User: Which surface of the target does this minibinder cover? The target is a CdiI immunity protein domain-containing protein from Gammaproteobacteria.

Target: MGLEDEYVGDADWQTFVRLYEEDYLDDNARTLAKAMDDNLDMAVVLYGKRGLKEGLWWLEQVVPALGNKRPGDCLKNPKLIRRLRMALMSMP

Starting binder: SLEEVRAKGKEKFEELISLVAEGKEKEAKELLSEVLKNPGLGFFVELNLREYRSEVRKAGDSEALEVVEKAMRIFKEEAEEFWREKLGQ

This is the structural model for those sequences.
Amino acid sequence: MGLEDEYVGDADWQTFVRLYEEDYLDDNARTLAKAMDDNLDMAVVLYGKRGLKEGLWWLEQVVPALGNKRPGDCLKNPKLIRRLRMALMSMP
Amino acid sequence: SLEEVRAKGKEKFEELISLVAEGKEKEAKELLSEVLKNPGLGFFVELNLREYRSEVRKAGDSEALEVVEKAMRIFKEEAEEFWREKLGQ
């Protein structure tokens, strides 16, 4: 049972992203997006929660909440993208 | 259902704001320890906090801003403790 089963849906995800964009849509978020297969929505959230340096570090970690996958390895599969979005939404 | 979790999230957000406005931080932390057990519920509480902060910033309501920023700080602290090992922190 993974976090994707808790996914709140695209509409609430986009509302969440827009709120993060108010404070965090800048060149650092765009730099992080390049490391996330150009997924700027997830990048702006990760940037807002961790900053650029720790965000880049986190992308390479094996994350228990993702089913022991690296976040960077979640970018090609819609189910894993939903799991990653939930992890980002849960992240403090 | 998703609609039920969204509605409950709004209720918990309202309780959190009230507790923080009244200076009841212990009760706020207790509320959040239960909220965080459900990732969807935690998400909707954060969503409401951020929507409310955006609204009070636009309104220039400095007293409400102080309350919501304190609530967000408490939320972040509890979520960090809850998620520390699961998110690789």

Model: It covers a hydrophobic patch around target V8, F16, L19 and Y20, edged by acidic residues, mainly with its third helix. Its fourth helix lies against the target's C-terminal end. All structures and outcomes here are model predictions, plausible but untested by experiment.

User: What does G40Q do in the binder's third helix?

Model: It brings a large predicted gain and is carried forward. Glycine only grazes the target, whereas glutamine lies against target E6 and V8 and hydrogen-bonds to the E6 backbone, apparently filling unused space.

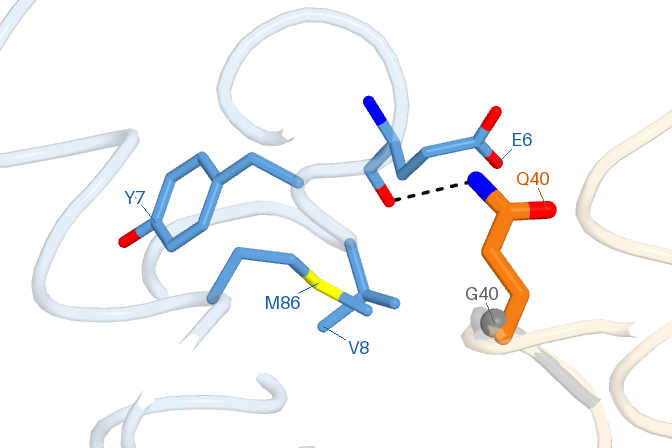
G40Q near target E6 and V8, with the old side chain gray, the new one orange and target residues blue. The close-ups each come from a single predicted structure, whose polar contacts are dashed; the text counts only contacts that most of the models share.

User: And E46M+K86H+L87M on top of that?

Model: Computed binding goes down sharply. Methionine cannot keep binder E46's hydrogen bond to target Y20 or its salt bridge to K49. In the fourth helix, the backbone bond to target A65 shifts from position 86 to 87, which loses its bond to target W58. No single change can be blamed.

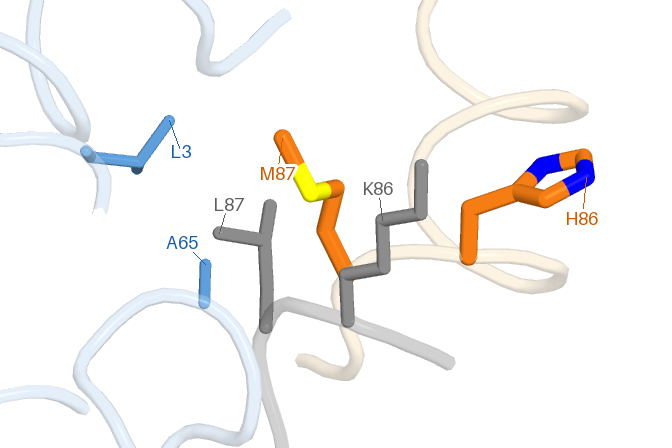
L87M and K86H near target L3 and A65, with the old binder overlaid on the new pose.

User: What about reversing a fourth-helix charge with E80K?

Model: It is predicted to be tolerated, without benefit. Either side chain rests against target P92, so that contact seems indifferent to charge.

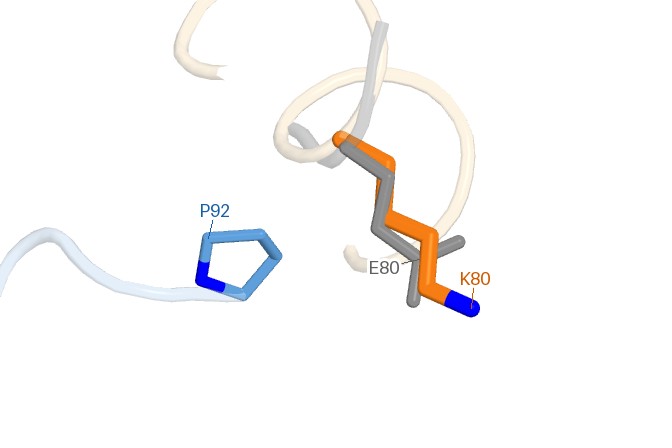
E80K beside target P92.

User: How does Q40N fare?

Model: It underperforms badly in silico. Asparagine still hydrogen-bonds to target E6 but loses the packing against E6 and V8. Glutamine's extra methylene probably supplies the reach to do both.

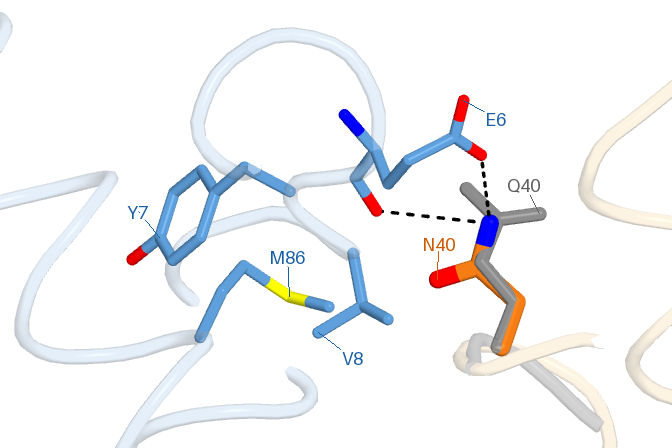
Q40N beside target E6 and V8.

User: And K86V, near the end of the fourth helix?

Model: That is a predicted loss. The backbone bond to target A65 disappears, as does binder L87's bond to target W58. Since these involve backbone, the branched valine may be shifting how the helix end sits.

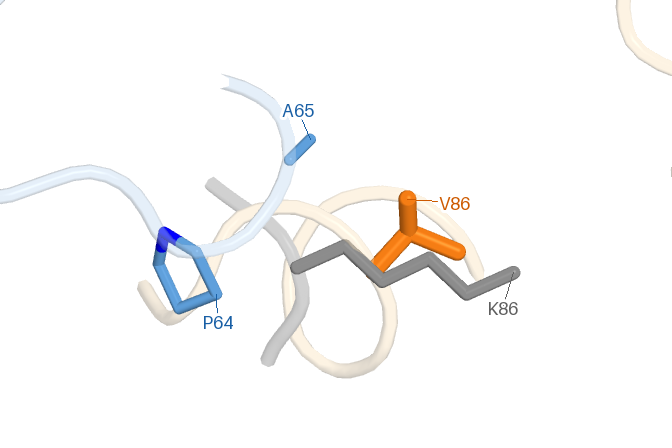
K86V near target P64 and A65.

User: What happens with R50L in the binder's third helix?

Model: Computed binding holds level. Leucine gives up arginine's hydrogen bond to target Y20 but covers F16 as well as L19 and Y20, plausibly an even trade.

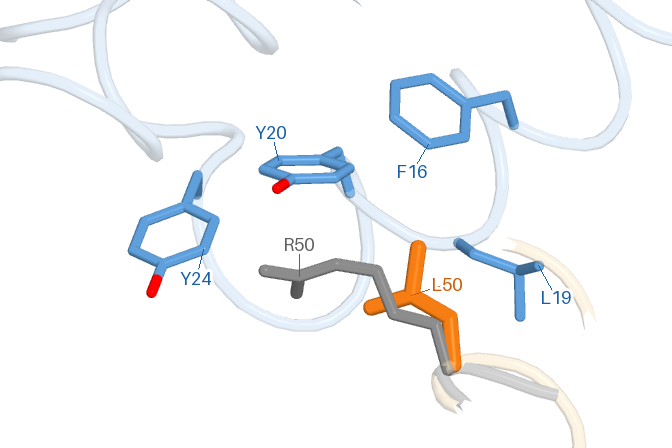
R50L among target F16, L19 and Y20.

User: And F44S+R50M+R57Y?

Model: This mutant is predicted to be damaging. Serine loses phenylalanine's packing against target V8 and D12, tyrosine loses the salt bridge to target D23, and neighboring polar links vanish. Methionine packs like the tolerated leucine, so the other two changes are likelier causes.

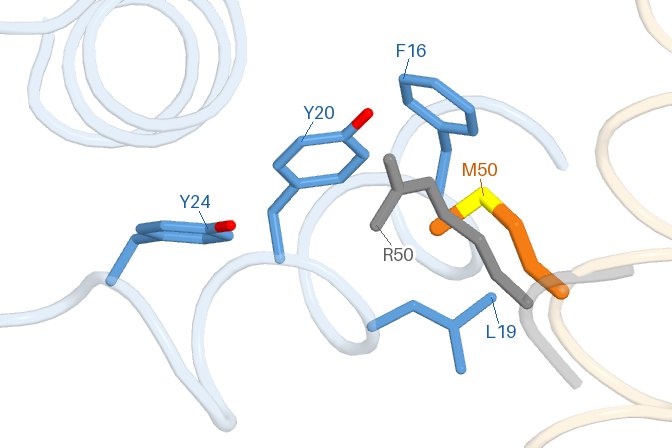
R50M among target F16, L19 and Y20.

User: What about F44K+E46M+E80T?

Model: The predicted loss is large. Lysine pairs with target D12 but gives up the aromatic packing, and binder R6 loses its own bridge to that aspartate. Methionine finds no lasting contact, while threonine still meets target P92. The damage probably arises in the third helix.

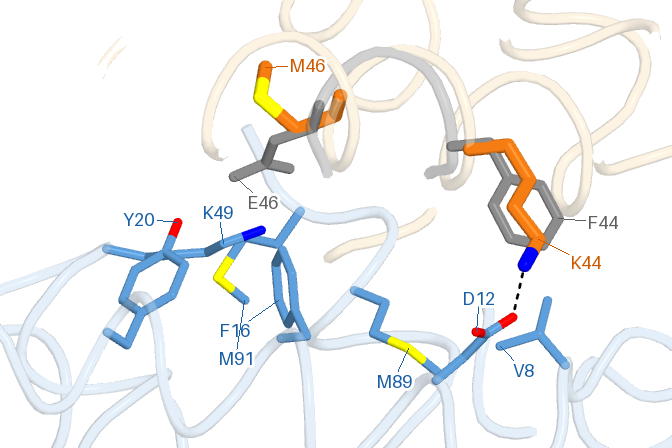
E46M and F44K near target V8, D12, Y20 and K49.

User: What if the binder gets R50A?

Model: It is predicted to be tolerated. Alanine keeps only the contact with target L19, while binder R57 and K58 gain salt bridges to target E22, which may compensate. The best design so far still carries G40Q alone.

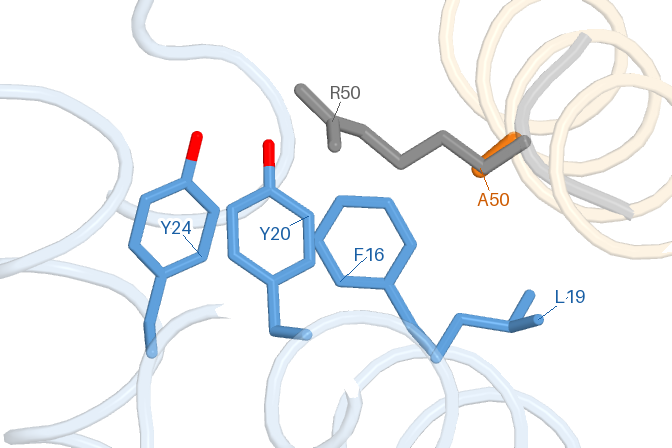
R50A near target L19 and Y20.

User: How about R6E+E46R+R50K?

Model: Computed binding drops steeply. Binder position 6 loses its bridge to target D12. Arginine at 46 reaches the target's C-terminal backbone but puts positive charge beside target K49, a likely repulsion. Lysine at 50 keeps its packing, yet the helix's links to target E22 and D23 disappear.

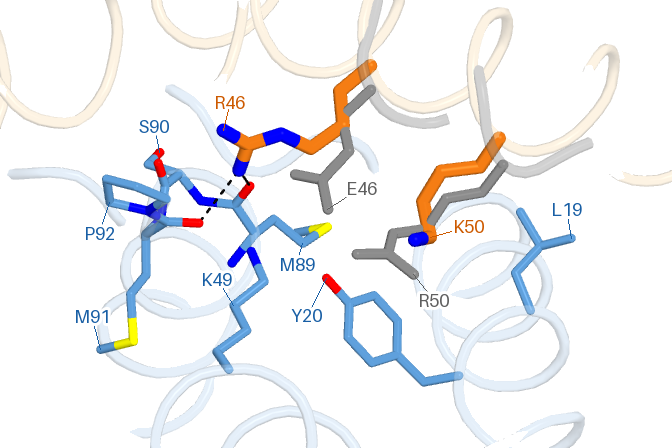
E46R and R50K near target L19, Y20, K49 and M89.

User: And Q40K+S54Y+R57S?

Model: It underperforms heavily in silico. Lysine retains the packing against target E6 and V8 without the backbone hydrogen bond, and the other changes release target E22 and D23. Losing polar anchors at both ends of the helix may explain it.

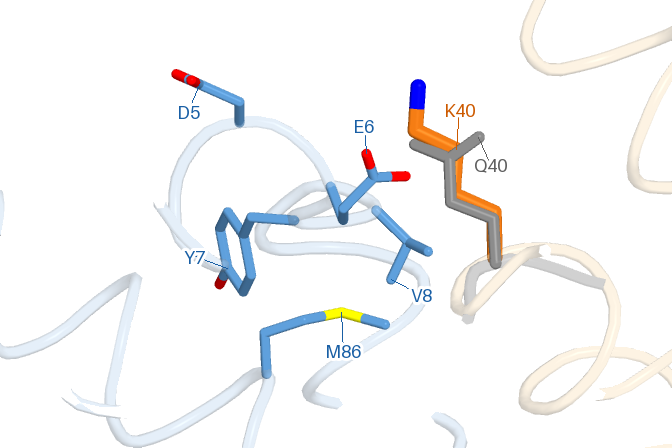
Q40K beside target E6 and V8.

User: What does K29R+F75R+Q89P do?

Model: It outperforms the best design so far in silico and replaces it. Where the terminal glutamine has no stable contact, proline lies against target W57, and the binder backbone at 88 and 89 hydrogen-bonds to target R50. Binder R75 only brushes the target, and R29 makes no lasting contact. Proline may steady the tail, though its contribution is not isolated.

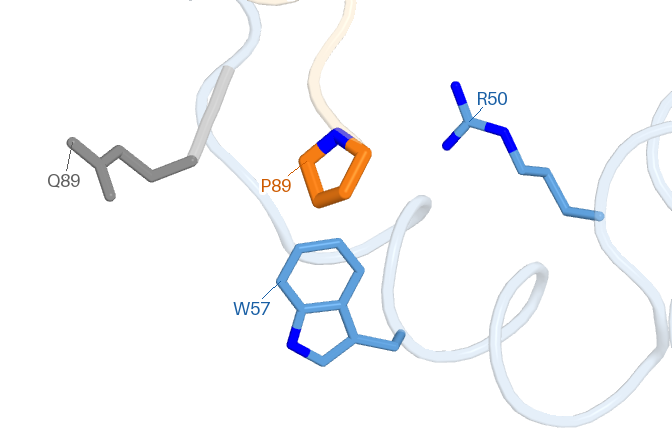
Q89P near target R50 and W57, with the old binder overlaid on the new pose.

User: From that design, what about E46L?

Model: Computed binding is essentially unchanged. Leucine stays against target F16 while losing the bonds to Y20 and K49. Those bonds thus look dispensable when packing remains, and may not explain the losses in the E46M mutants.

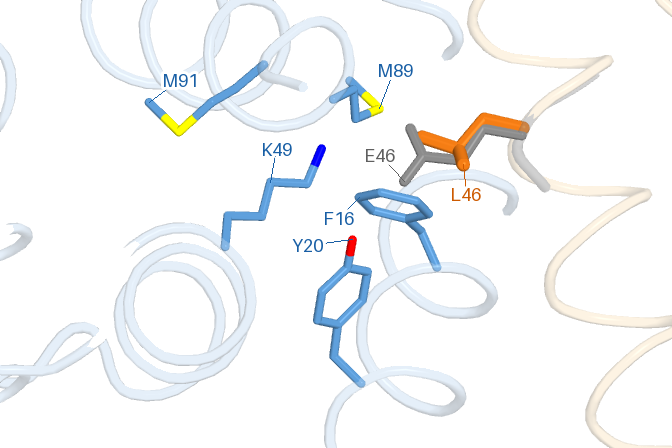
E46L near target F16, Y20 and K49.

User: And E51K+R75F+E80Q?

Model: There is neither a predicted gain nor a loss. Lysine loosens the contact with target L19, glutamine still meets target P92, and phenylalanine has no steady partner. This suggests that binder R75 contributes little to the earlier gain.

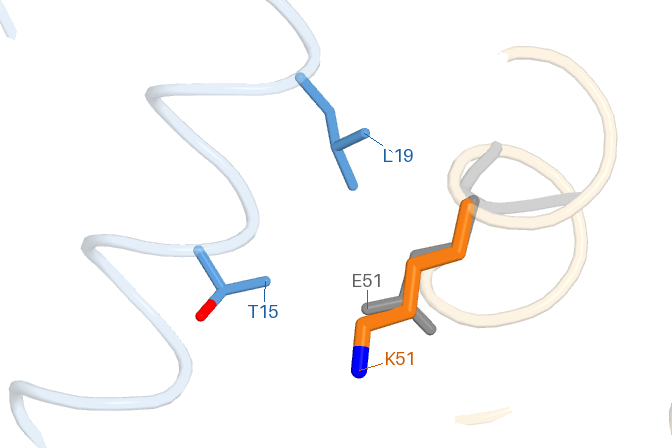
E51K near target T15 and L19.

User: How does R6K+R50Q+L87I fare?

Model: It performs about equally in silico. Lysine keeps the bridge to target D12, glutamine the hydrogen bond to target Y20, and isoleucine the backbone bond to target W58 and most nearby packing. Each seems to preserve the original role.

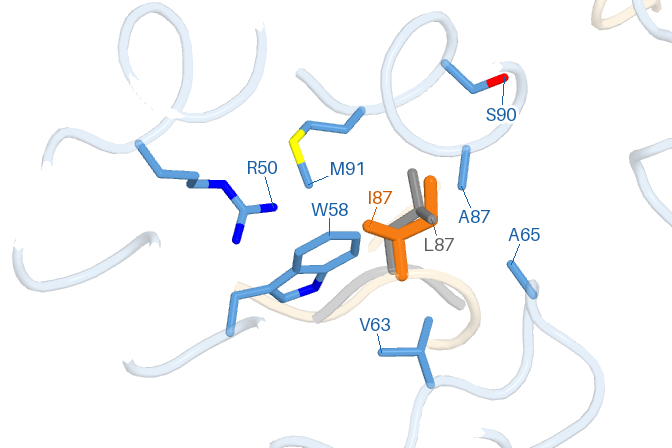
L87I among target W58, A87, S90 and M91.

User: What about R6D in the first helix?

Model: It is predicted to be tolerated. The salt bridge to target D12 goes, along with binder F44's contact there. The contacts do not explain why this costs so little.

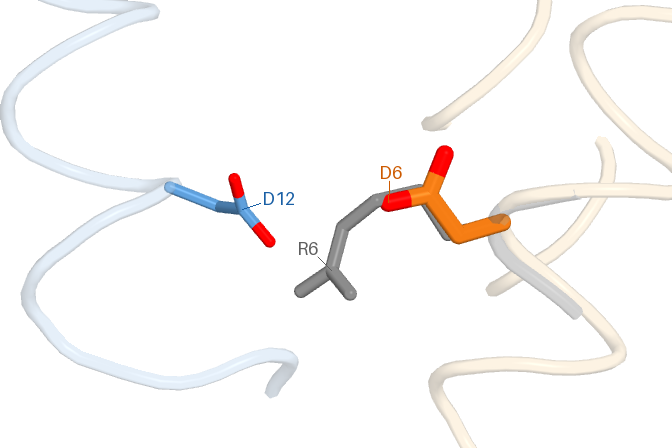
R6D near target D12.

User: Which design is best overall?

Model: The one carrying K29R+G40Q+F75R+Q89P, a large predicted gain over the start, with a confidently modelled interface.

Its sequence: SLEEVRAKGKEKFEELISLVAEGKEKEARELLSEVLKNPQLGFFVELNLREYRSEVRKAGDSEALEVVEKAMRIRKEEAEEFWREKLGP

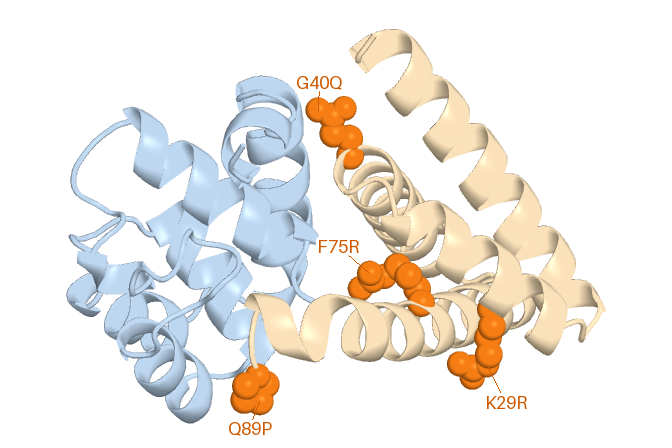
The final complex, with the target pale blue, the binder pale orange and side chains that differ from the start as orange spheres.

User: So what does this target want from a binder?

Model: The predictions most clearly favor glutamine at binder position 40, long enough to pack against target E6 and V8 while bonding to backbone. They also favor keeping K86, leucine or isoleucine at 87 and, less certainly, proline at 89 against target W57.

Binder F43, F44 and L47 cover the hydrophobic patch, though F43 and L47 are never varied. Binder R53, S54 and R57 supply positive charges and hydrogen bonds to the acidic edge. Position 46 accepts glutamate or leucine, both resting on target F16, while positions 6, 50 and 80 are permissive.

The predictions disfavor glycine or asparagine at 40 and valine at 86. On evidence from combined changes only, they also disfavor polar replacements for F44, methionine or arginine at 46, and stripping away the partners of target E22 and D23.